Engineer: The target is UPF0235 protein SAMN05444272_3700, or possibly one domain of it: MSGAAKPWRLSGDDILIDVRLTPKAAKDGVDGLEILSDGRPVLKARVRAVPEKGAANKALTQLMAKTLGLPKSAVALDSGSTSRLKTLRIANPDADTQAQLDALCAEPSS

The starting binder is a nanobody of 114 residues: QVQLVESGGGLVQAGGSLRLSCAASGSIEDIYRMGWYRQAPGKQRELVAAIYYNDRIVYADSVKGRFTLSRDNAKNTVYLQMNSLKPEDTAVYYCNVVSDESYWGQGTQVTVSS

Folding the sequences together gives this model.
Amino acid sequence: MSGAAKPWRLSGDDILIDVRLTPKAAKDGVDGLEILSDGRPVLKARVRAVPEKGAANKALTQLMAKTLGLPKSAVALDSGSTSRLKTLRIANPDADTQAQLDALCAEPSS
Amino acid sequence: QVQLVESGGGLVQAGGSLRLSCAASGSIEDIYRMGWYRQAPGKQRELVAAIYYNDRIVYADSVKGRFTLSRDNAKNTVYLQMNSLKPEDTAVYYCNVVSDESYWGQGTQVTVSS
């Protein structure tokens, strides 16, 4: 994907990532790029946690940190607390974080 | 809360080998990533090699084929076998462990002479 279809963007020194979350899944996992019907790119993610009292949101931020090899404190929910379409913020990304995100998007999600 | 013990650095001639180790101890939750960074004088710190919780390993292009990262999960220890060393590998090597936070070792000097 050259240029236009990235689910992530820079915000100052931070990275913002748009994610579509499926709670109550059989497994936690980041499932690659999806283009929504309105054209917006998102990463798909699944968590086992139920969508109640912030449990799914916490599970999502931890899943993303683990997937990217970042400390738990580096990933937070930026928006979408009651929505399955969410934006995560990465503070203090690693030098290789962008390359890892690009790899997640380029994965043959087929 | 987490303590890192690094060993194995030193002086070696070009073409030689060294093996670095880093043992993590203390109050450790799940480790997401372990590995090594290095910093030469006047340069930015760079990733050398890292192993993720799912055993995926990444290497810097400059060390691929010469360096091998491995892990002993029972000891929470990561090893870096450095073969075919070159003068440009001279740097301070830092162990890095990522879990609840990012933890760094004090660094160990590797010096490769011609």

Where do the two meet?

Analyst: The site takes in the target's helical residues Q62, A65, K66, T67, L68, K72 and Q100, and its loop residues G69, L70, P71, D94, A95 and D96. Numbering is sequential along each chain, with no antibody scheme. Every structure and outcome here is a computer prediction, not a measurement.

In the binder's CDR1, Y32 rests against the target's A65, K66 and K72, while R33 covers G69 and forms salt bridges with D94 and D96. In CDR2, Y52 lies against L68, G69 and Q100, Y53 meets K66, and both Y52 and R56 hydrogen-bond to Q100. In CDR3, V98 sits on G69, L70 and P71, and D100 makes a main-chain hydrogen bond with K72.

Engineer: Each step is compared with the working design, the best so far, which is now the starting sequence. What does Y52R in CDR2 do?

Analyst: Predicted binding is weaker. Arginine still hydrogen-bonds to the target's Q100 and reaches the backbone of T67, and binder R56 gains a salt bridge with target E107. But the tyrosine's packing against L68, G69 and Q100 is gone. A long, charged side chain seems a poor fit here despite the new polar contacts.

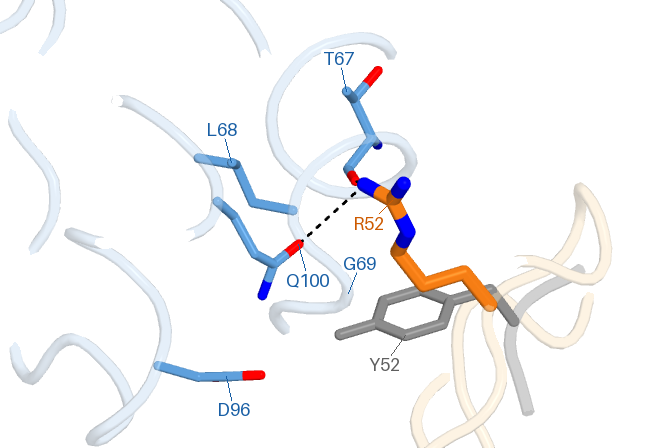
Y52R beside target T67, L68, G69, D96 and Q100, with the old side chain gray, the new one orange and target residues blue. Each close-up shows one of several predicted models, with close polar atoms joined by dashes; the description keeps to bonds found in a majority of the models.

Engineer: What about E29L+Y32L, both in CDR1?

Analyst: Computed binding goes down sharply, and the model cannot place the binder reliably. E29 has no lasting contact to lose, whereas Y32 spans the target's A65, K66 and K72. That makes the missing ring the likelier cause, though the pair doesn't isolate it.

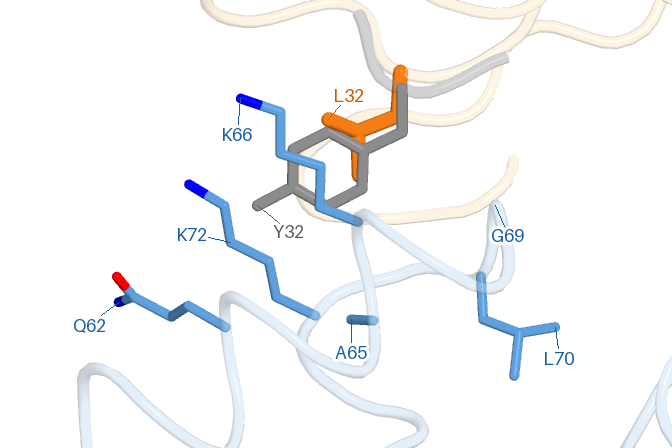
Y32L with target A65, K66, K72 and their neighbors.

Engineer: And Y52R+E101K, combining CDR2 with CDR3?

Analyst: It ranks far lower, with no dependable binding arrangement. E101 only grazes the target's P71 and S73. Since Y52R alone costs less, E101K appears to add harm in this combination, perhaps by putting positive charge near the target's K72.

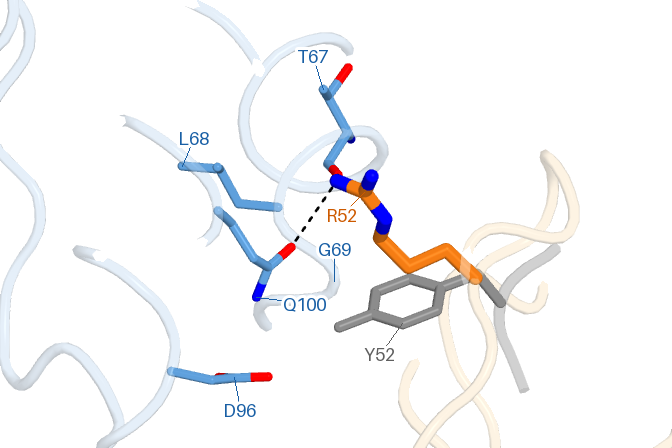
Y52R near target T67, L68, G69, D96 and Q100.

Engineer: How does Y32F fare?

Analyst: Predicted binding is essentially unchanged, so the working design keeps tyrosine. Phenylalanine lies against the same target residues, A65, K66 and K72. The hydroxyl looks dispensable: either flat ring can rest on alanine and on the hydrocarbon stems of the lysines.

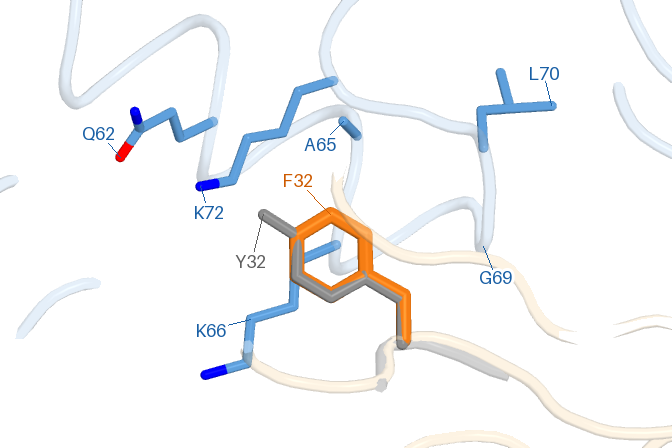
Y32F alongside target A65, K66 and K72.

Engineer: What happens with Y53L in CDR2 and S99D in CDR3 together?

Analyst: Y53L+S99D is predicted to diminish binding greatly, and the binder's placement becomes uncertain. Leucine replaces a ring that leans on the target's K66. Aspartate puts a charge where serine just brushes L70, P71 and K72, and a partly buried charge can be costly. Either substitution could be responsible.

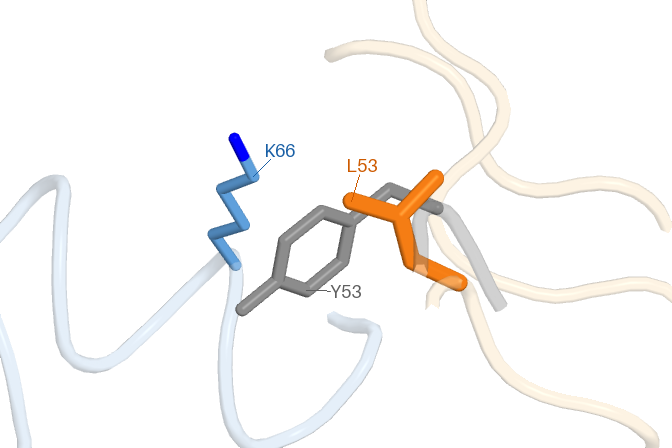
Y53L next to target K66.

Engineer: What does D100Y do in CDR3?

Analyst: Computed binding goes down. The main-chain hydrogen bond with the target's K72 survives, and tyrosine adds packing against that lysine, so the contacts alone don't explain the drop. One plausible reason is the loss of a negative charge beside a positive one.

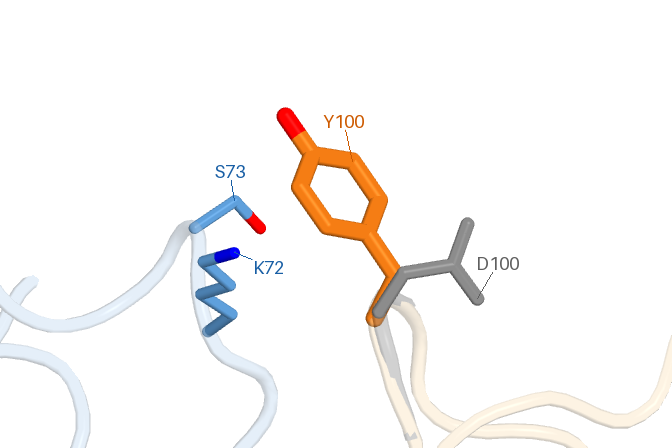
D100Y with target K72 and S73.

Engineer: And E29I in CDR1?

Analyst: It ranks about level and isn't kept. Neither glutamate nor isoleucine holds a contact with the target. This tolerance of a hydrophobic residue adds to the suspicion that Y32L is the main problem in E29L+Y32L, although isoleucine is not an exact stand-in for leucine.

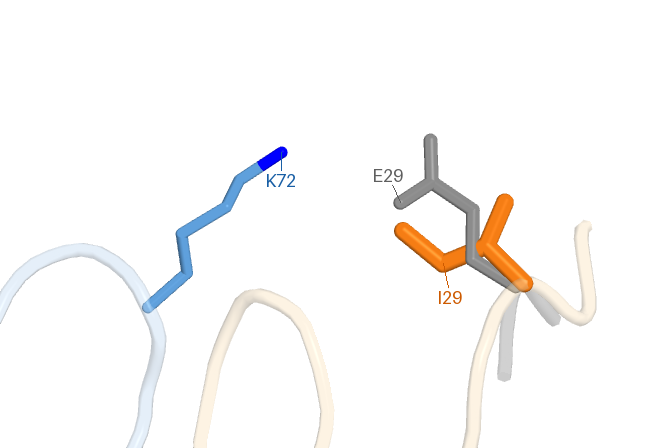
E29I shown with target K72.

Engineer: What about R33L, in the same loop?

Analyst: Predicted binding is much weaker, and no trustworthy complex emerges. Arginine covers the target's G69 and pairs with both D94 and D96. Leucine is shorter and uncharged, so it can make neither salt bridge. That charge pairing is probably an anchor for the whole interface.

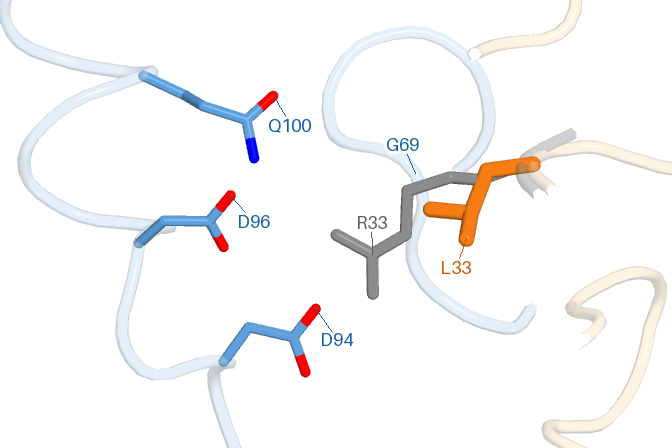
R33L laid onto the earlier design's pose, with target G69, D94, D96 and Q100.

Engineer: How does Y32D compare?

Analyst: It ranks much lower, and the model finds no convincing way to dock it. An acid might seem a natural partner for the target's K66 and K72, but aspartate lacks the broad face that tyrosine lays across them and A65. This position appears to need packing more than opposite charge.

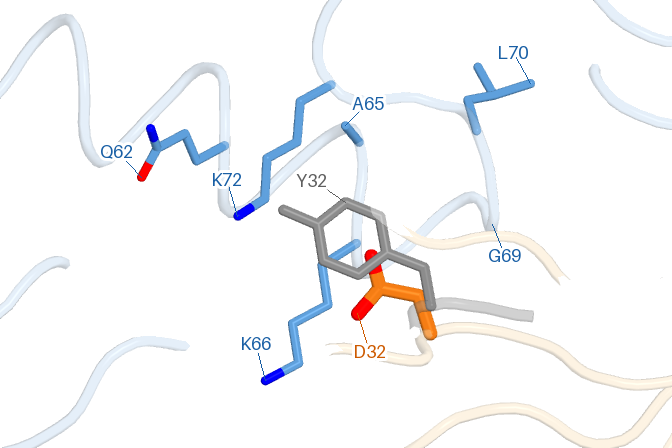
Y32D among target A65, K66, K72 and nearby residues.

Engineer: What comes of Y53F+R56S, both in CDR2?

Analyst: Predicted binding is stronger, and the pair enters the working design. F53 keeps a ring on the target's K66. S56 makes no lasting contact, so the arginine's hydrogen bond to Q100 disappears, as does the one from binder Y52. Those losses don't account for a gain, and neither substitution can take the credit alone. The two bonds do appear expendable.

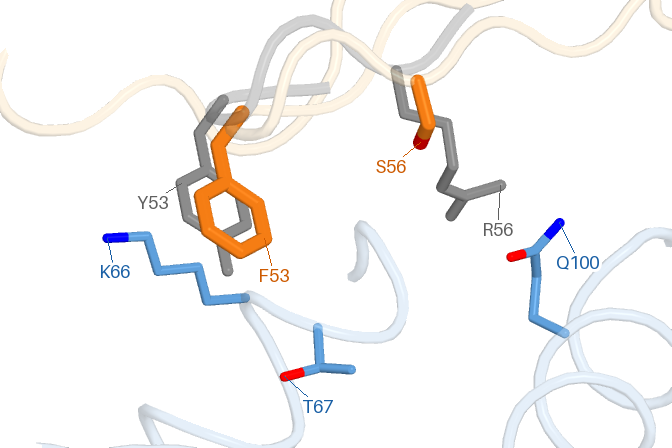
Y53F+R56S with target K66, T67 and Q100.

Engineer: On that background, what does Y32M+S99E do?

Analyst: Computed binding goes down steeply. Locally there is more contact: M32 keeps the target's A65, K66 and K72 and adds G69, while E99 makes a main-chain hydrogen bond with K72. Binder D30 also settles against K66, and D100 gains a backbone hydrogen bond to S73.

Across the site, however, binder R33 loses its salt bridge with D96, and framework Y37 loses a hydrogen bond to D94. The pair may trade away its hold on the acidic loop, though I can't say which substitution does it.

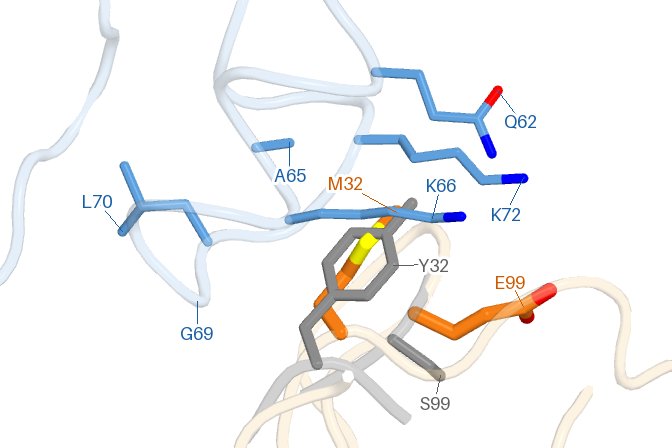
Y32M+S99E with target A65, K66, G69, K72 and their neighbors.

Engineer: What about I31V in CDR1?

Analyst: Predicted binding holds about steady, and isoleucine stays. Neither side chain engages the target in a lasting way, so trimming one carbon presumably has little to act on.

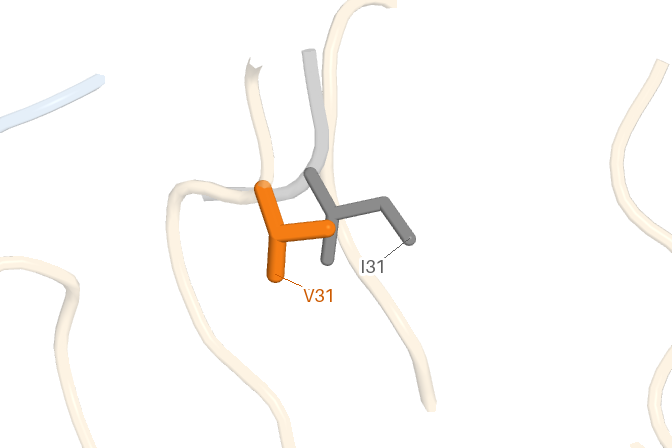
I31V, with no target residue close enough to be drawn.

Engineer: And D100E in CDR3?

Analyst: This substitution is predicted to boost binding and joins the working design. Glutamate keeps the main-chain hydrogen bond with the target's K72, lies along that lysine and forms a salt bridge with it. Binder S102 comes to rest on P71, while Y32 gives up its contact with K72. The extra methylene probably lets the acid reach the lysine's charged tip. Tyrosine also packs here yet ranks lower, which suggests that charge and reach matter together.

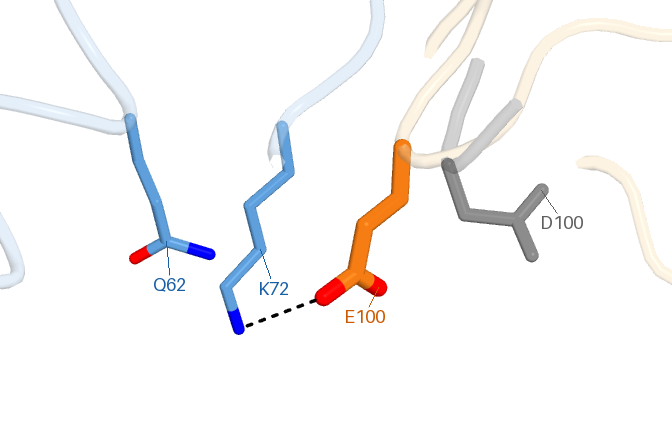
D100E beside target Q62 and K72.

Engineer: What does Y52N do in CDR2?

Analyst: Computed binding goes up, so N52 is carried forward too. Going into this step, the tyrosine lies against the target's L68, G69 and Q100 and hydrogen-bonds to D96. Asparagine exchanges all that for a hydrogen bond to Q100, and framework L47 gains contact with target A95.

Arginine also bonds to Q100 but ranks lower, so neither that bond nor removing the ring is a sufficient explanation. A compact, neutral side chain may let the framework settle closer to the target's loop.

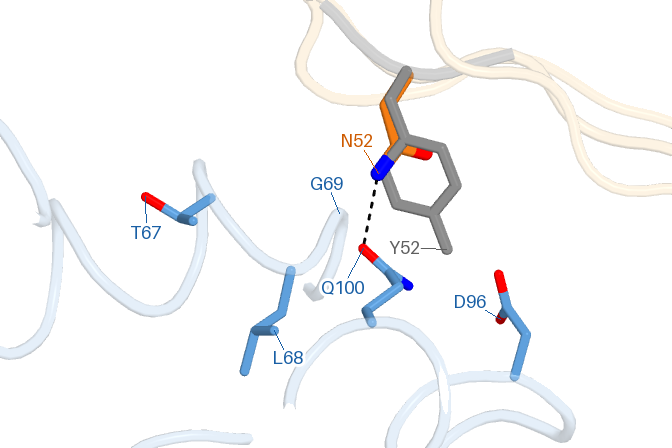
Y52N near target T67, L68, G69, D96 and Q100.

Engineer: How does S102F in CDR3 turn out?

Analyst: Predicted binding is far weaker. Phenylalanine touches the target's P71, as serine does, and rings often pack well on proline. Yet binder D30 loses a salt bridge with K66, and Y37 no longer rests on D94. The added bulk may nudge the binder enough to loosen distant contacts.

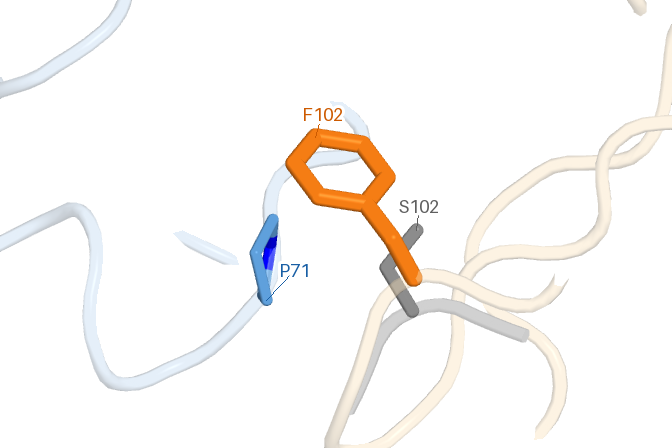
S102F against target P71.

Engineer: What about F53M+E101K?

Analyst: The pair ranks far lower. M53 still meets the target's K66, and K101, like the glutamate, hardly reaches P71. But the binder moves, separating its Y37 from target D94, L47 from A95 and S102 from P71. E101K features in both this drop and that of Y52R+E101K, so the charge reversal is suspect, though losing the ring at 53 could also contribute.

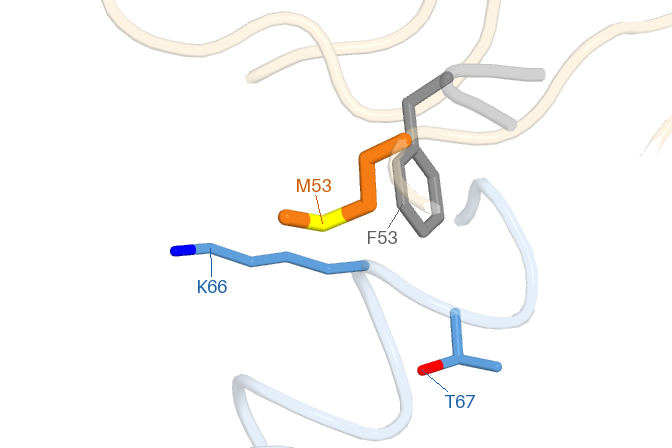
F53M with target K66 and T67.

Engineer: And Y32R in CDR1?

Analyst: It is predicted to diminish binding substantially. Arginine keeps contact with the target's K66 and hydrogen-bonds to the backbone of L70, but loses the tyrosine's packing on A65. The salt bridge from binder D30 to K66 and the contact from Y37 to D94 also vanish. A flexible positive side chain between two target lysines is probably a poor replacement for a neutral ring.

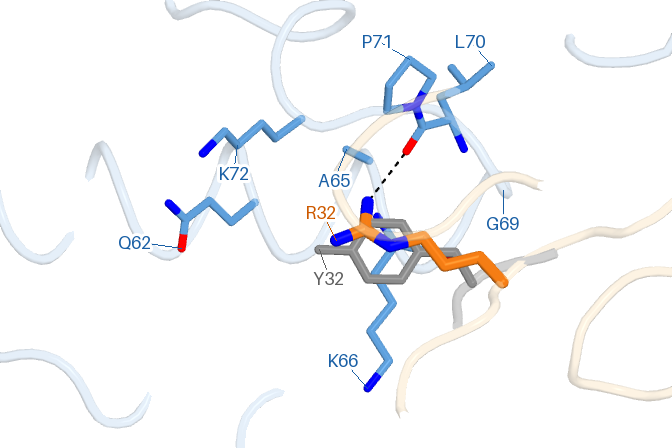
Y32R with target A65, K66, L70, K72 and surrounding residues.

Engineer: Which design comes out best overall?

Analyst: The one carrying Y52N+Y53F+R56S+D100E. Its predicted binding is far stronger than the starting design's, and its interface is modelled with confidence. Its sequence is: QVQLVESGGGLVQAGGSLRLSCAASGSIEDIYRMGWYRQAPGKQRELVAAINFNDSIVYADSVKGRFTLSRDNAKNTVYLQMNSLKPEDTAVYYCNVVSEESYWGQGTQVTVSS

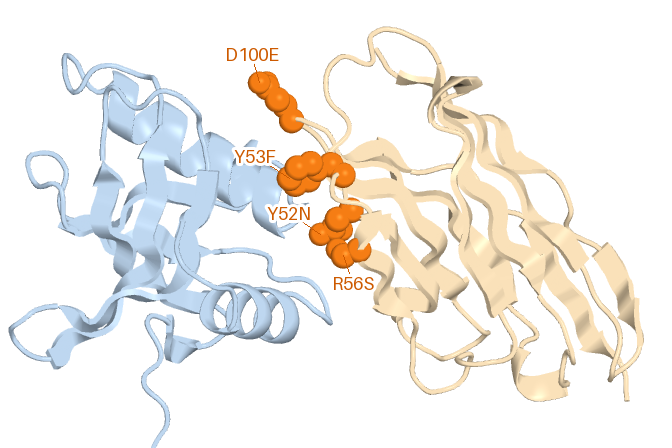
The whole final complex, with the target pale blue, the binder pale orange and the side chains that differ from the start as orange spheres.

Engineer: So what does this target want from a binder?

Analyst: The predictions favor arginine at binder position 33, paired with the target's D94 and D96, while binder Y37, L47 and V58 rest against that same loop. They favor an aromatic ring at 32, over target A65 and K66, with F53 and the acidic D30 also meeting K66.

In CDR3, they favor V98 on the target's L70 and P71, a small residue at 102, and glutamate at 100. E100 holds K72 by a main-chain hydrogen bond and packing, although its salt bridge is not seen in the final model. At 52, compact, neutral asparagine facing target Q100 does best. Positions 29 and 31 tolerate the single substitutions tried, and 56 needs no arginine when paired with F53.

The predictions disfavor leucine at 33, a charge in place of the ring at 32, arginine at 52, and aromatic bulk at 100 or 102. An acid at 99, lysine at 101 and aliphatic residues at 32 or 53 also warrant caution, though they appear only in pairs. Extra local contacts are a poor guide when they come at the expense of the hold on the target's K66 or its acidic loop.